Designing a minibinder against a Brassica TPR domain protein

A tyrosine, able to offer both an aromatic face and a hydrogen bond, sits on one of the target's helices between an acidic patch and a stretch of hydrophobic side chains. The target is an At2g35280-like TPR domain-containing protein from Brassica, possibly just one domain of it, and the binder is a three-helix protein of 76 residues. All structures and effects on binding described here come from computation, not experiment.

Target sequence: MTDQYNRDWRRILSQLKIIDGRRNITTEELGQLYKHLKLRMFTTHPLKTLSIYGCIMKQCRDYGNPQAHYIEGIVQYFQCNRTGKGLFHLEQAANGLYDDGIYLYGLLLLCRGNIEEGINKLPSLGWETNTERYLLLSRKDIASTCNV

Starting binder: SLKKEVKKILKELKRAMKEFGIDAPEELEKVKDLLEEMADIYDKAKSGSGKKFDKKEFKKKGKKILDILKKIFKKN

Predicted complex (target, then binder):
């Protein structure tokens, strides 16, 4: 629990240290690193994550990391009572196709009366039309998305 | 079915409550019951059973869930 949390962060910091040691890393390469860092294991400790590792988390958000947006979103919505900022970040997590962001953002929309929008964000409901499915199957990458 | 998605939503909510140090099992059970009722309203309307989507009851239950969630997480 606490030991696993620290081991996971040491892994992240080790990745960042390797990149910091490279003289010629481009801005695009750095952005891709931050955007794609796996942060799901820290969703069980959102307050601790933003308190201790806030600078790294901000970099991840700035580069569009959906898991970093999710963590910020749940803290802003539920802890800070800033529902607008919370929904903004949860929407970014959902648009980045992070499942927990999709389901939580969808839930909040449903409960707030935005029924059509909430349902459209849930993955089991957003891909059900036969016509759209036919078009998407002719582009194989979309077919794999539909079948999971 | 919306019932499958409700299971995933509840798993994430329970995880978040644990990390905030919130021990509110009765409130979580209320949210679970309300979500399952909302899913039933929606899934019945989609099943082609001739049932209309009861939008009023759906929104009423959603508002109750929002009130519960705000109380659960308000105590930091």
């Amino acid at each position: 629990m606490t030991d696993q949390y620290n081991r996971d962060w040491r892994r992240i910091l080790s990745q960042l240290k390797i990149i910091d040691g490279r003289r010629n890393i481009t801005t695009e390469e750095l952005g891709q690193l931050y955007k794609h860092l796996k942060l799901r294991m820290f969703t069980t400790h959102p307050l601790k994550t933003l308190s201790i590792y806030g600078c790294i988390m901000k970099q991840c958000r700035d580069y569009g990391n959906p898991q970093a947006h999710y963590i910020e979103g749940i803290v802003q919505y539920f802890q800070c009572n800033r529902t607008g900022k919370g929904l903004f970040h949860l929407e970014q997590a959902a648009n980045g196709l992070y499942d927990d962001g999709i389901y939580l953002y969808g839930l909040l929309l449903l409960c707030r009366g935005n029924i059509e929008e909430g349902i459209n964000k849930l993955p089991s409901l957003g891909w059900e039309t036969n016509t759209e499915r036919y078009l998407l199957l002719s582009r194989k990458d979309i077919a794999s998305t539909c079948n999971v | 079915s919306l019932k499958k998605e409700v299971k995933k939503i509840l798993k994430e909510l329970k995880r978040a409550m644990k990390e905030f140090g919130i021990d509110a099992p009765e409130e979580l059970e209320k949210v679970k019951d309300l979500l399952e009722e909302m899913a039933d309203i929606y899934d019945k309307a989609k099943s082609g059973s001739g049932k209309k989507f009861d939008k009023k009851e759906f929104k009423k239950k959603g508002k109750k869930i929002l009130d519960i969630l705000k109380k659960i997480f308000k105590k930091n």

That tyrosine is the target's Tyr103, and it faces binder helix 1. Helix 2 reaches the target's Leu107 and Ile119, while helix 3 runs past its Ile115, Cys111 and Phe78. Every substitution is made in the binder, and each mutant is compared with the baseline, meaning the best design so far.

The first mutant is p.Glu5Asn, in helix 1, where the glutamate hydrogen-bonds to the target's Tyr103 and Ser124. Predicted affinity holds steady. Asparagine keeps a bond to Ser124 and rests against Tyr103 and Leu122, so a shorter, neutral polar group seems sufficient. The baseline stays as it is.

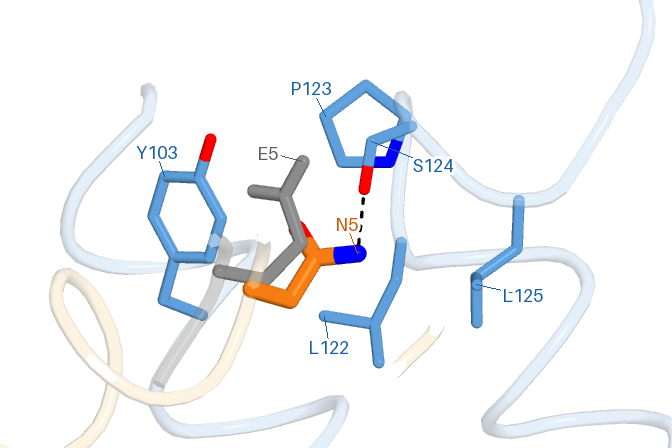
The p.Glu5Asn site near Tyr103, Leu122 and Ser124, with the old side chain in gray, the new one in orange and target residues in blue. Dashes in these pictures mark polar contacts in a single prediction; the text follows the consensus of the predictions, so the two can differ.

In helix 3, p.Lys55Ala trims a lysine that lies against the target's Ile115. The modelled interaction is essentially unchanged. Alanine makes no lasting contact, but the binder's Phe53, Phe58 and Lys59 also surround Ile115 and may make the lysine redundant.

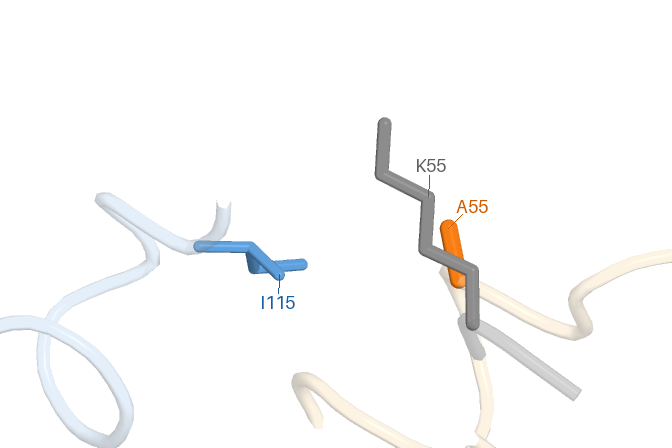
The p.Lys55Ala substitution beside the target's Ile115.

Further along that helix, p.Leu66Phe replaces a leucine that touches the target's Cys111 and Arg112. This mutant is predicted to bind worse. The ring only grazes those residues and Tyr77. Although larger and still hydrophobic, it probably cannot settle where the branched leucine fits.

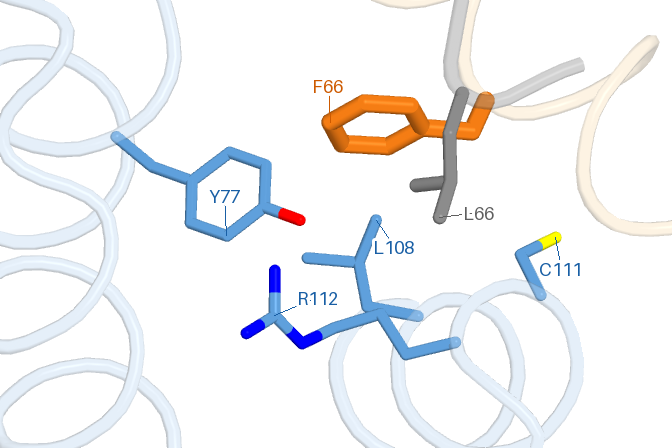
The p.Leu66Phe substitution with target residues Tyr77, Cys111 and Arg112.

The binder's Leu35, in helix 2, leans on the target's Leu107, and p.Leu35Ser makes it small and polar. Predicted affinity falls. Serine scarcely reaches Leu107, the binder shifts, and its Lys8 and Ile9 lose contact with Tyr103 and Leu107, respectively. New contacts elsewhere do not compensate, suggesting that the leucine helps seat helix 1 as well.

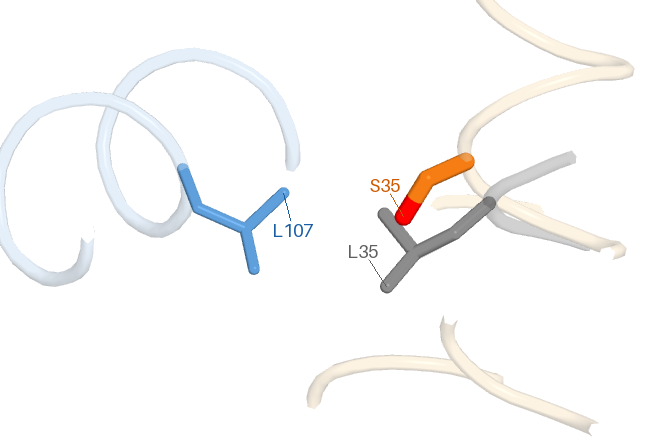
The p.Leu35Ser substitution opposite the target's Leu107.

With p.Gly62Ile, a branched side chain appears in helix 3, where glycine just brushes the target's Cys111. The modelled interaction gets far weaker. No reliable binding arrangement emerges, so there are no new contacts to interpret. A plausible cause is crowding: glycine can let a helix approach a surface too closely for a bulky side chain to fit.

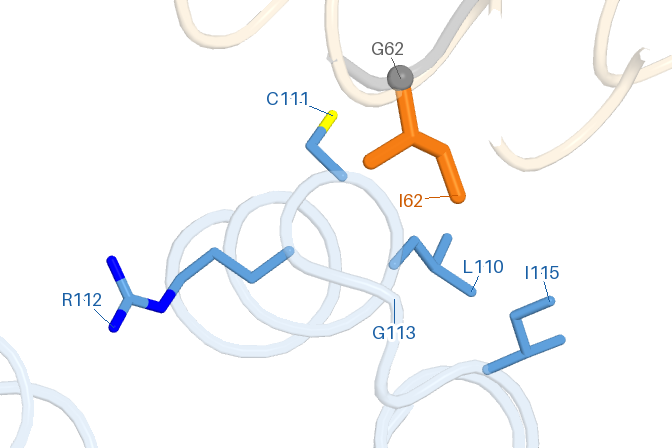
The p.Gly62Ile mutant laid onto the baseline pose, near target residues Leu110, Cys111 and Ile115.

Next, p.Tyr42Phe removes the hydroxyl from a helix 2 ring that rests on the target's Ile119. The mutant is predicted to bind about as well as the baseline. Phenylalanine still meets Ile119 and also touches Leu125, which implies that the hydroxyl adds little.

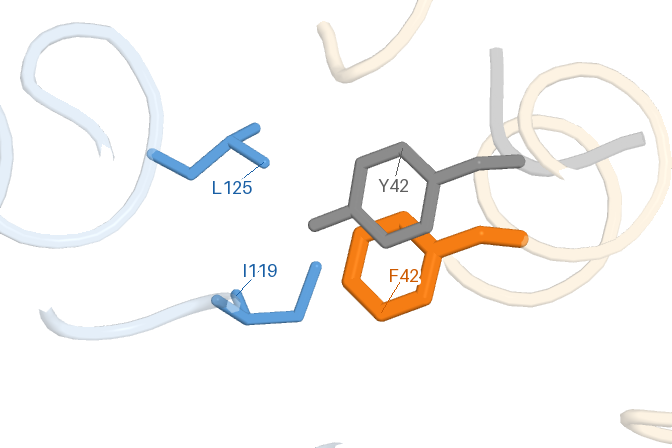
The p.Tyr42Phe substitution with the target's Ile119 and Leu125.

Back in helix 1, p.Glu12Tyr replaces a glutamate that hydrogen-bonds to the target's Tyr70 and lies against the similarly charged Asp100. The substitution is expected to help. Tyrosine hydrogen-bonds to Asp99 and spreads over Asp99, Asp100 and Tyr103. It likely relieves repulsion while supplying a broad surface and a donor suited to an acidic patch. This mutant becomes the baseline.

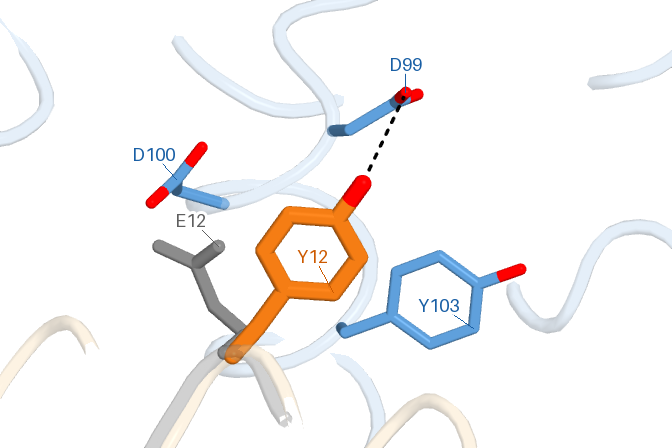
The p.Glu12Tyr substitution near the target's Asp99, Asp100 and Tyr103, with the old binder laid onto the new pose.

At the same position, p.Tyr12Leu exchanges that ring, with its contacts to Asp99, Asp100 and Tyr103, for an aliphatic group. The modelled interaction weakens. Leucine touches Asp100 and Tyr103 but loses Asp99, and the binder's Leu35 slips off Leu107. Being uncharged is apparently only part of tyrosine's advantage, with the ring, the hydroxyl or both supplying more. Tyrosine stays.

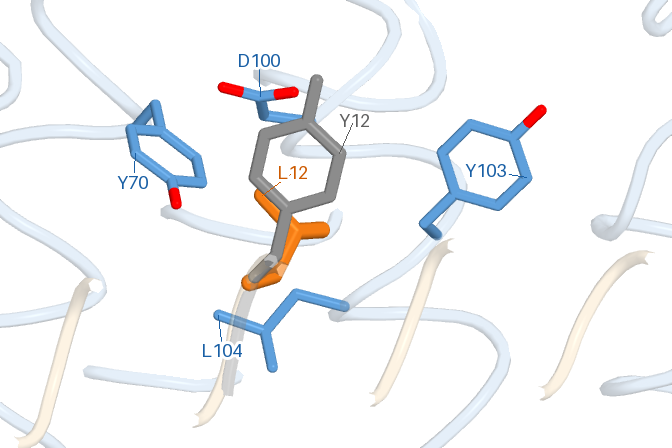
The p.Tyr12Leu substitution near the target's Asp100 and Tyr103, with the old binder laid onto the new pose.

One helical turn away, p.Arg15Lys alters a residue that forms a salt bridge with the target's Asp100 while sitting near the positive Arg40. Predicted affinity hardly moves. Lysine preserves the salt bridge, so either positive group appears to serve. The baseline keeps arginine.

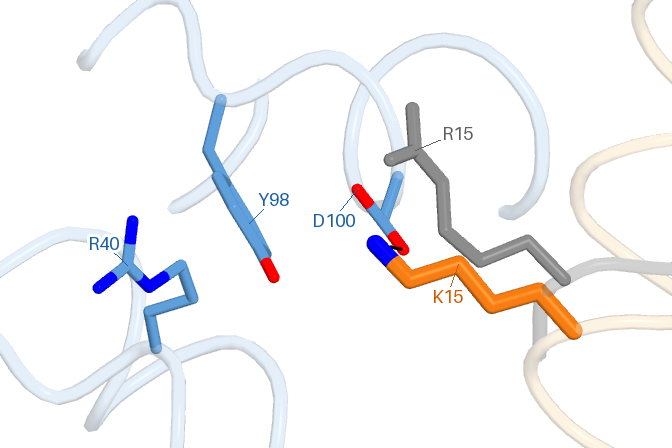
The p.Arg15Lys substitution with target residues Arg40, Tyr98 and Asp100.

Near the end of helix 1, p.Phe20Val shrinks a side chain that contacts the target's Pro46 and Ile74 in this baseline. The substitution is expected neither to help nor to hurt. Valine touches Thr44 instead, suggesting that this spot can accept a smaller hydrophobic residue in place of the ring.

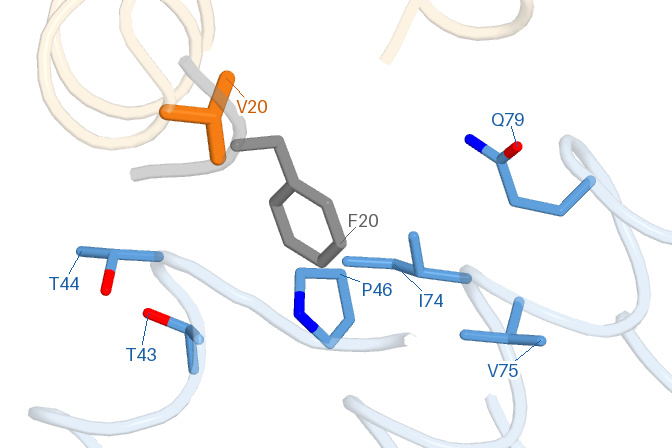
The p.Phe20Val substitution among the target's Thr44, Pro46 and Ile74.

In helix 2, p.Met38Tyr puts a ring where methionine only skims the target's Leu110. The modelled interaction stays about as strong. Tyrosine does settle against Leu110, but the binder's Phe58 loses that contact, and Lys55 and Lys59 leave Ile115. The gain and the losses may simply cancel.

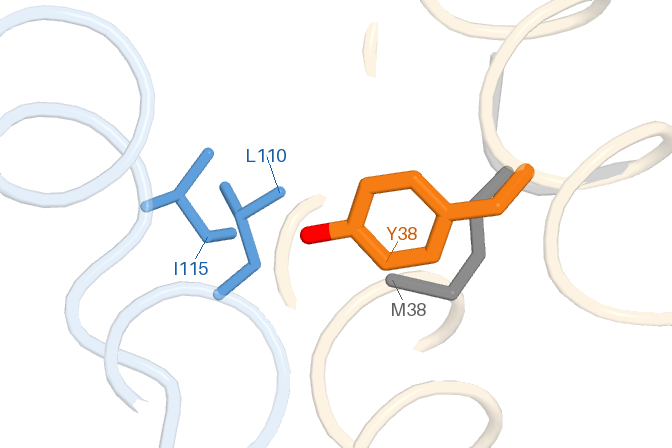
The p.Met38Tyr substitution with the target's Leu110 and Ile115.

The mutant p.Ile9His changes a helix 1 residue nestled against the target's Leu107 and Leu122. It is predicted to bind worse. Histidine keeps both contacts, adds Gly106 and Tyr103, and hydrogen-bonds to the Tyr103 backbone. However, the binder's Leu2 loses Ile119 and Leu125, and Glu5 loses its bond to the Ser124 backbone. A polar ring probably suits this greasy spot poorly and disturbs its neighbours.

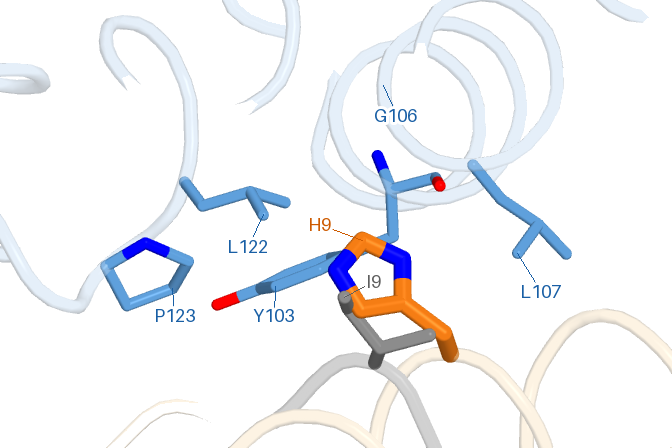
The p.Ile9His substitution among target residues Tyr103, Gly106, Leu107 and Leu122.

Just before it in the chain, p.Lys8Val replaces a lysine lying along the target's Tyr103. Predicted affinity is much the same. Valine also rests on that ring, so hydrocarbon contact seems to be enough here without a positive charge.

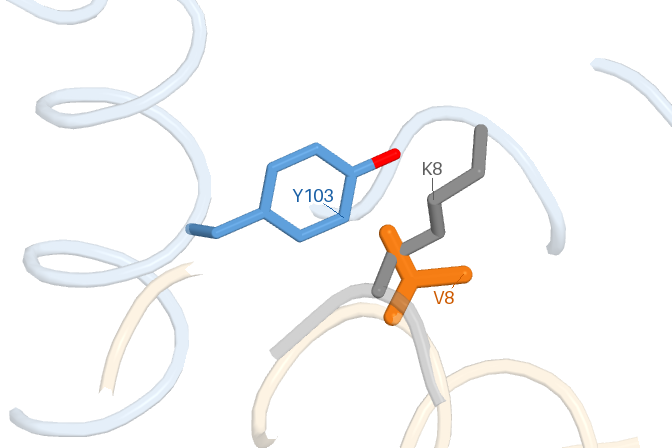
The p.Lys8Val substitution beside the target's Tyr103.

With p.Ile9Asn, the isoleucine that meets the target's Leu107 and Leu122 gives way to a small amide. Predicted affinity falls sharply. Asparagine touches only Tyr103, the binder moves, and its Glu5 lets go of Ser124. Taken with the histidine result, this points to a need for nonpolar bulk against the target's leucines. Isoleucine remains in the baseline.

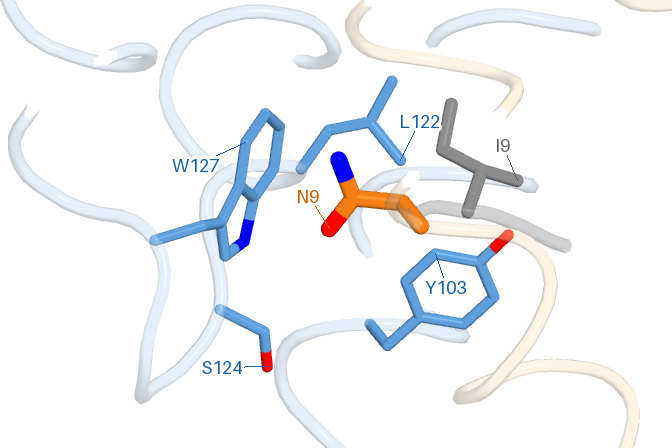
The p.Ile9Asn substitution near the target's Tyr103, Leu122 and Ser124, with the old binder laid onto the new pose.

The substitution p.Lys55Ala returns, now in the baseline carrying Tyr12, where the lysine still touches the target's Ile115. It makes no clear difference to predicted binding. Alanine has no stable partner on the target, supporting the inference that this lysine is dispensable.

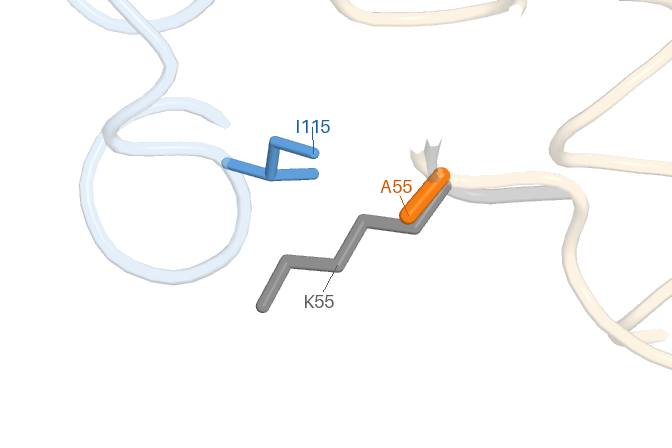
The p.Lys55Ala substitution in the Tyr12 background, beside the target's Ile115.

In helix 3, p.Ile65Val takes a carbon from a side chain resting on the target's Cys111. The mutant is expected to bind much like the baseline. Valine retains the contact, so the extra carbon probably contributes little.

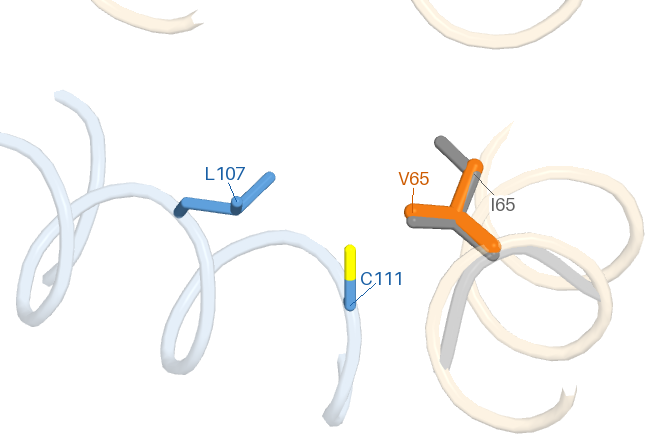
The p.Ile65Val substitution with the target's Leu107 and Cys111.

In helix 1, p.Glu19Ser replaces a glutamate that now forms a salt bridge with the target's Arg40, touches Thr43 and lies near the negative Asp100. Predicted affinity rises. Serine gives up the salt bridge and tucks against Thr44 and Pro46. Escaping repulsion from Asp100, perhaps together with an easier fit, seems to outweigh that loss. The new baseline carries both Tyr12 and Ser19.

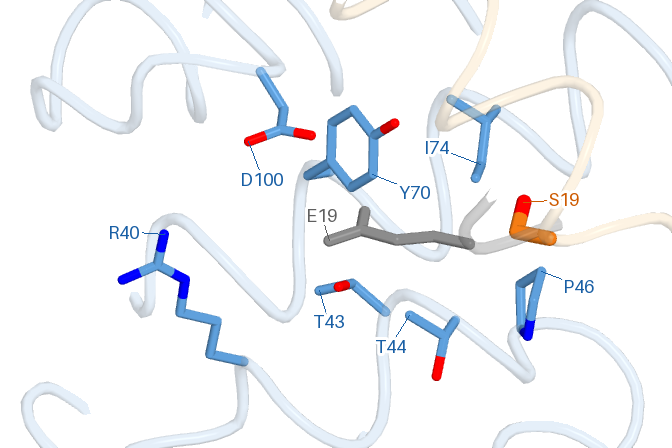
The p.Glu19Ser substitution among target residues Arg40, Thr44, Pro46 and Asp100.

Next door, p.Phe20Pro removes a ring that in this baseline contacts the target's Pro46, Leu47, Ile74 and Val75. The substitution is expected to hurt. Proline leaves that patch and touches only the target's Met1, while the binder's Glu5 loses its bond to Tyr103. Since valine was tolerated in the previous baseline, size alone is an unlikely explanation. Proline lacks a backbone hydrogen-bond donor and may distort the end of the helix.

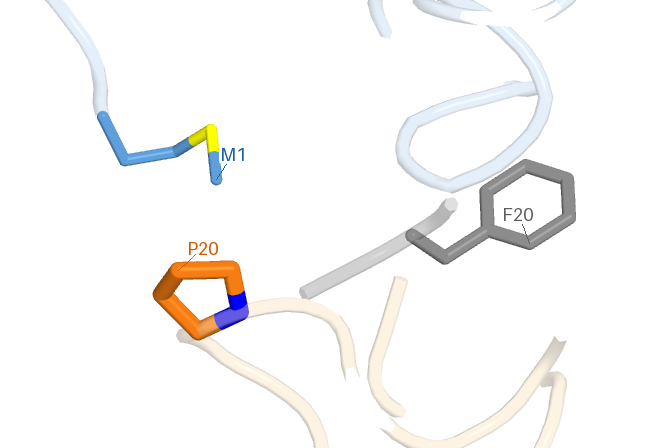
The p.Phe20Pro substitution with the target's Met1, the old binder laid onto the new pose.

In the loop before helix 3, p.Phe53Met swaps a ring lying on the target's Ile115 for a flexible chain. The modelled interaction is neither clearly stronger nor weaker. Methionine keeps the contact, suggesting that hydrophobic character matters more than aromaticity here. The substitution is not retained.

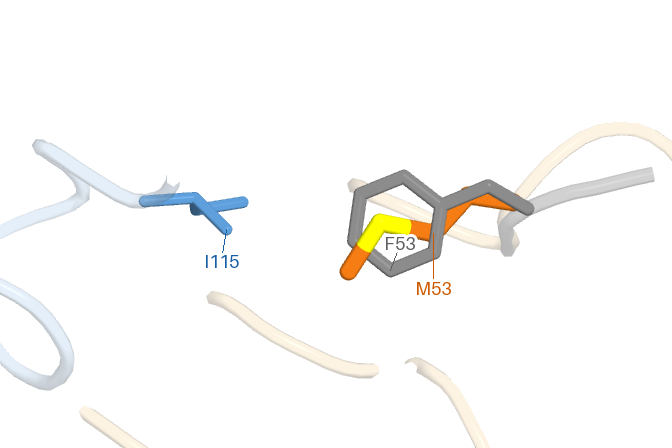
The p.Phe53Met substitution beside the target's Ile115.

The best design overall is p.Glu12Tyr/p.Glu19Ser. It is predicted to bind far better than the starting binder, and its interface is modelled with confidence.

Final binder: SLKKEVKKILKYLKRAMKSFGIDAPEELEKVKDLLEEMADIYDKAKSGSGKKFDKKEFKKKGKKILDILKKIFKKN

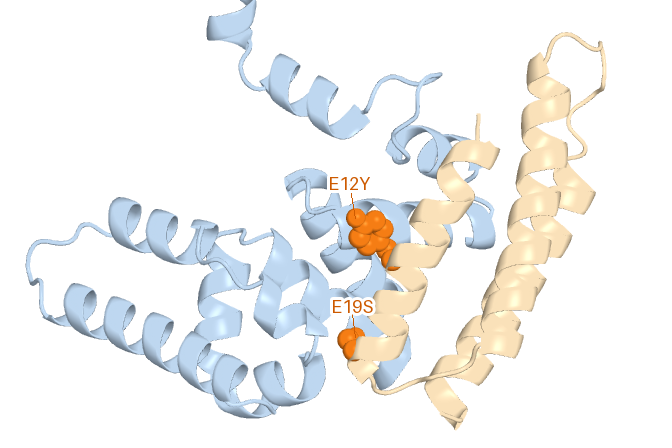
The final complex, with the target in pale blue, the binder in pale orange and the changed side chains, Tyr12 and Ser19, as orange spheres.

Around the target's Asp99 and Asp100, the predictions favor a binder without nearby acidic side chains. Tyrosine does best of the residues tried at binder position 12, covering both aspartates and Tyr103, although its hydrogen bond to Asp99 is absent from the final model. Small, neutral serine suits position 19, and either arginine or lysine at position 15 can pair with Asp100.

Along the hydrophobic stretch, the predictions favor aliphatic side chains that fit: the binder's Ile9 against Leu107 and Leu122, Leu35 against Leu107, and Leu66 against Cys111 and Arg112, with glycine at position 62 apparently leaving room for a close approach. Binder positions 20, 42, 53 and 65 accept the alternative hydrophobic residues valine, phenylalanine, methionine and valine, respectively, and positions 5, 8, 38 and 55 also show latitude. The binder's Leu69 and Phe73 cover the target's Phe78, but their importance is untested. The models argue against polar residues at 9 or 35, bulk at 62, phenylalanine at 66 and proline at 20.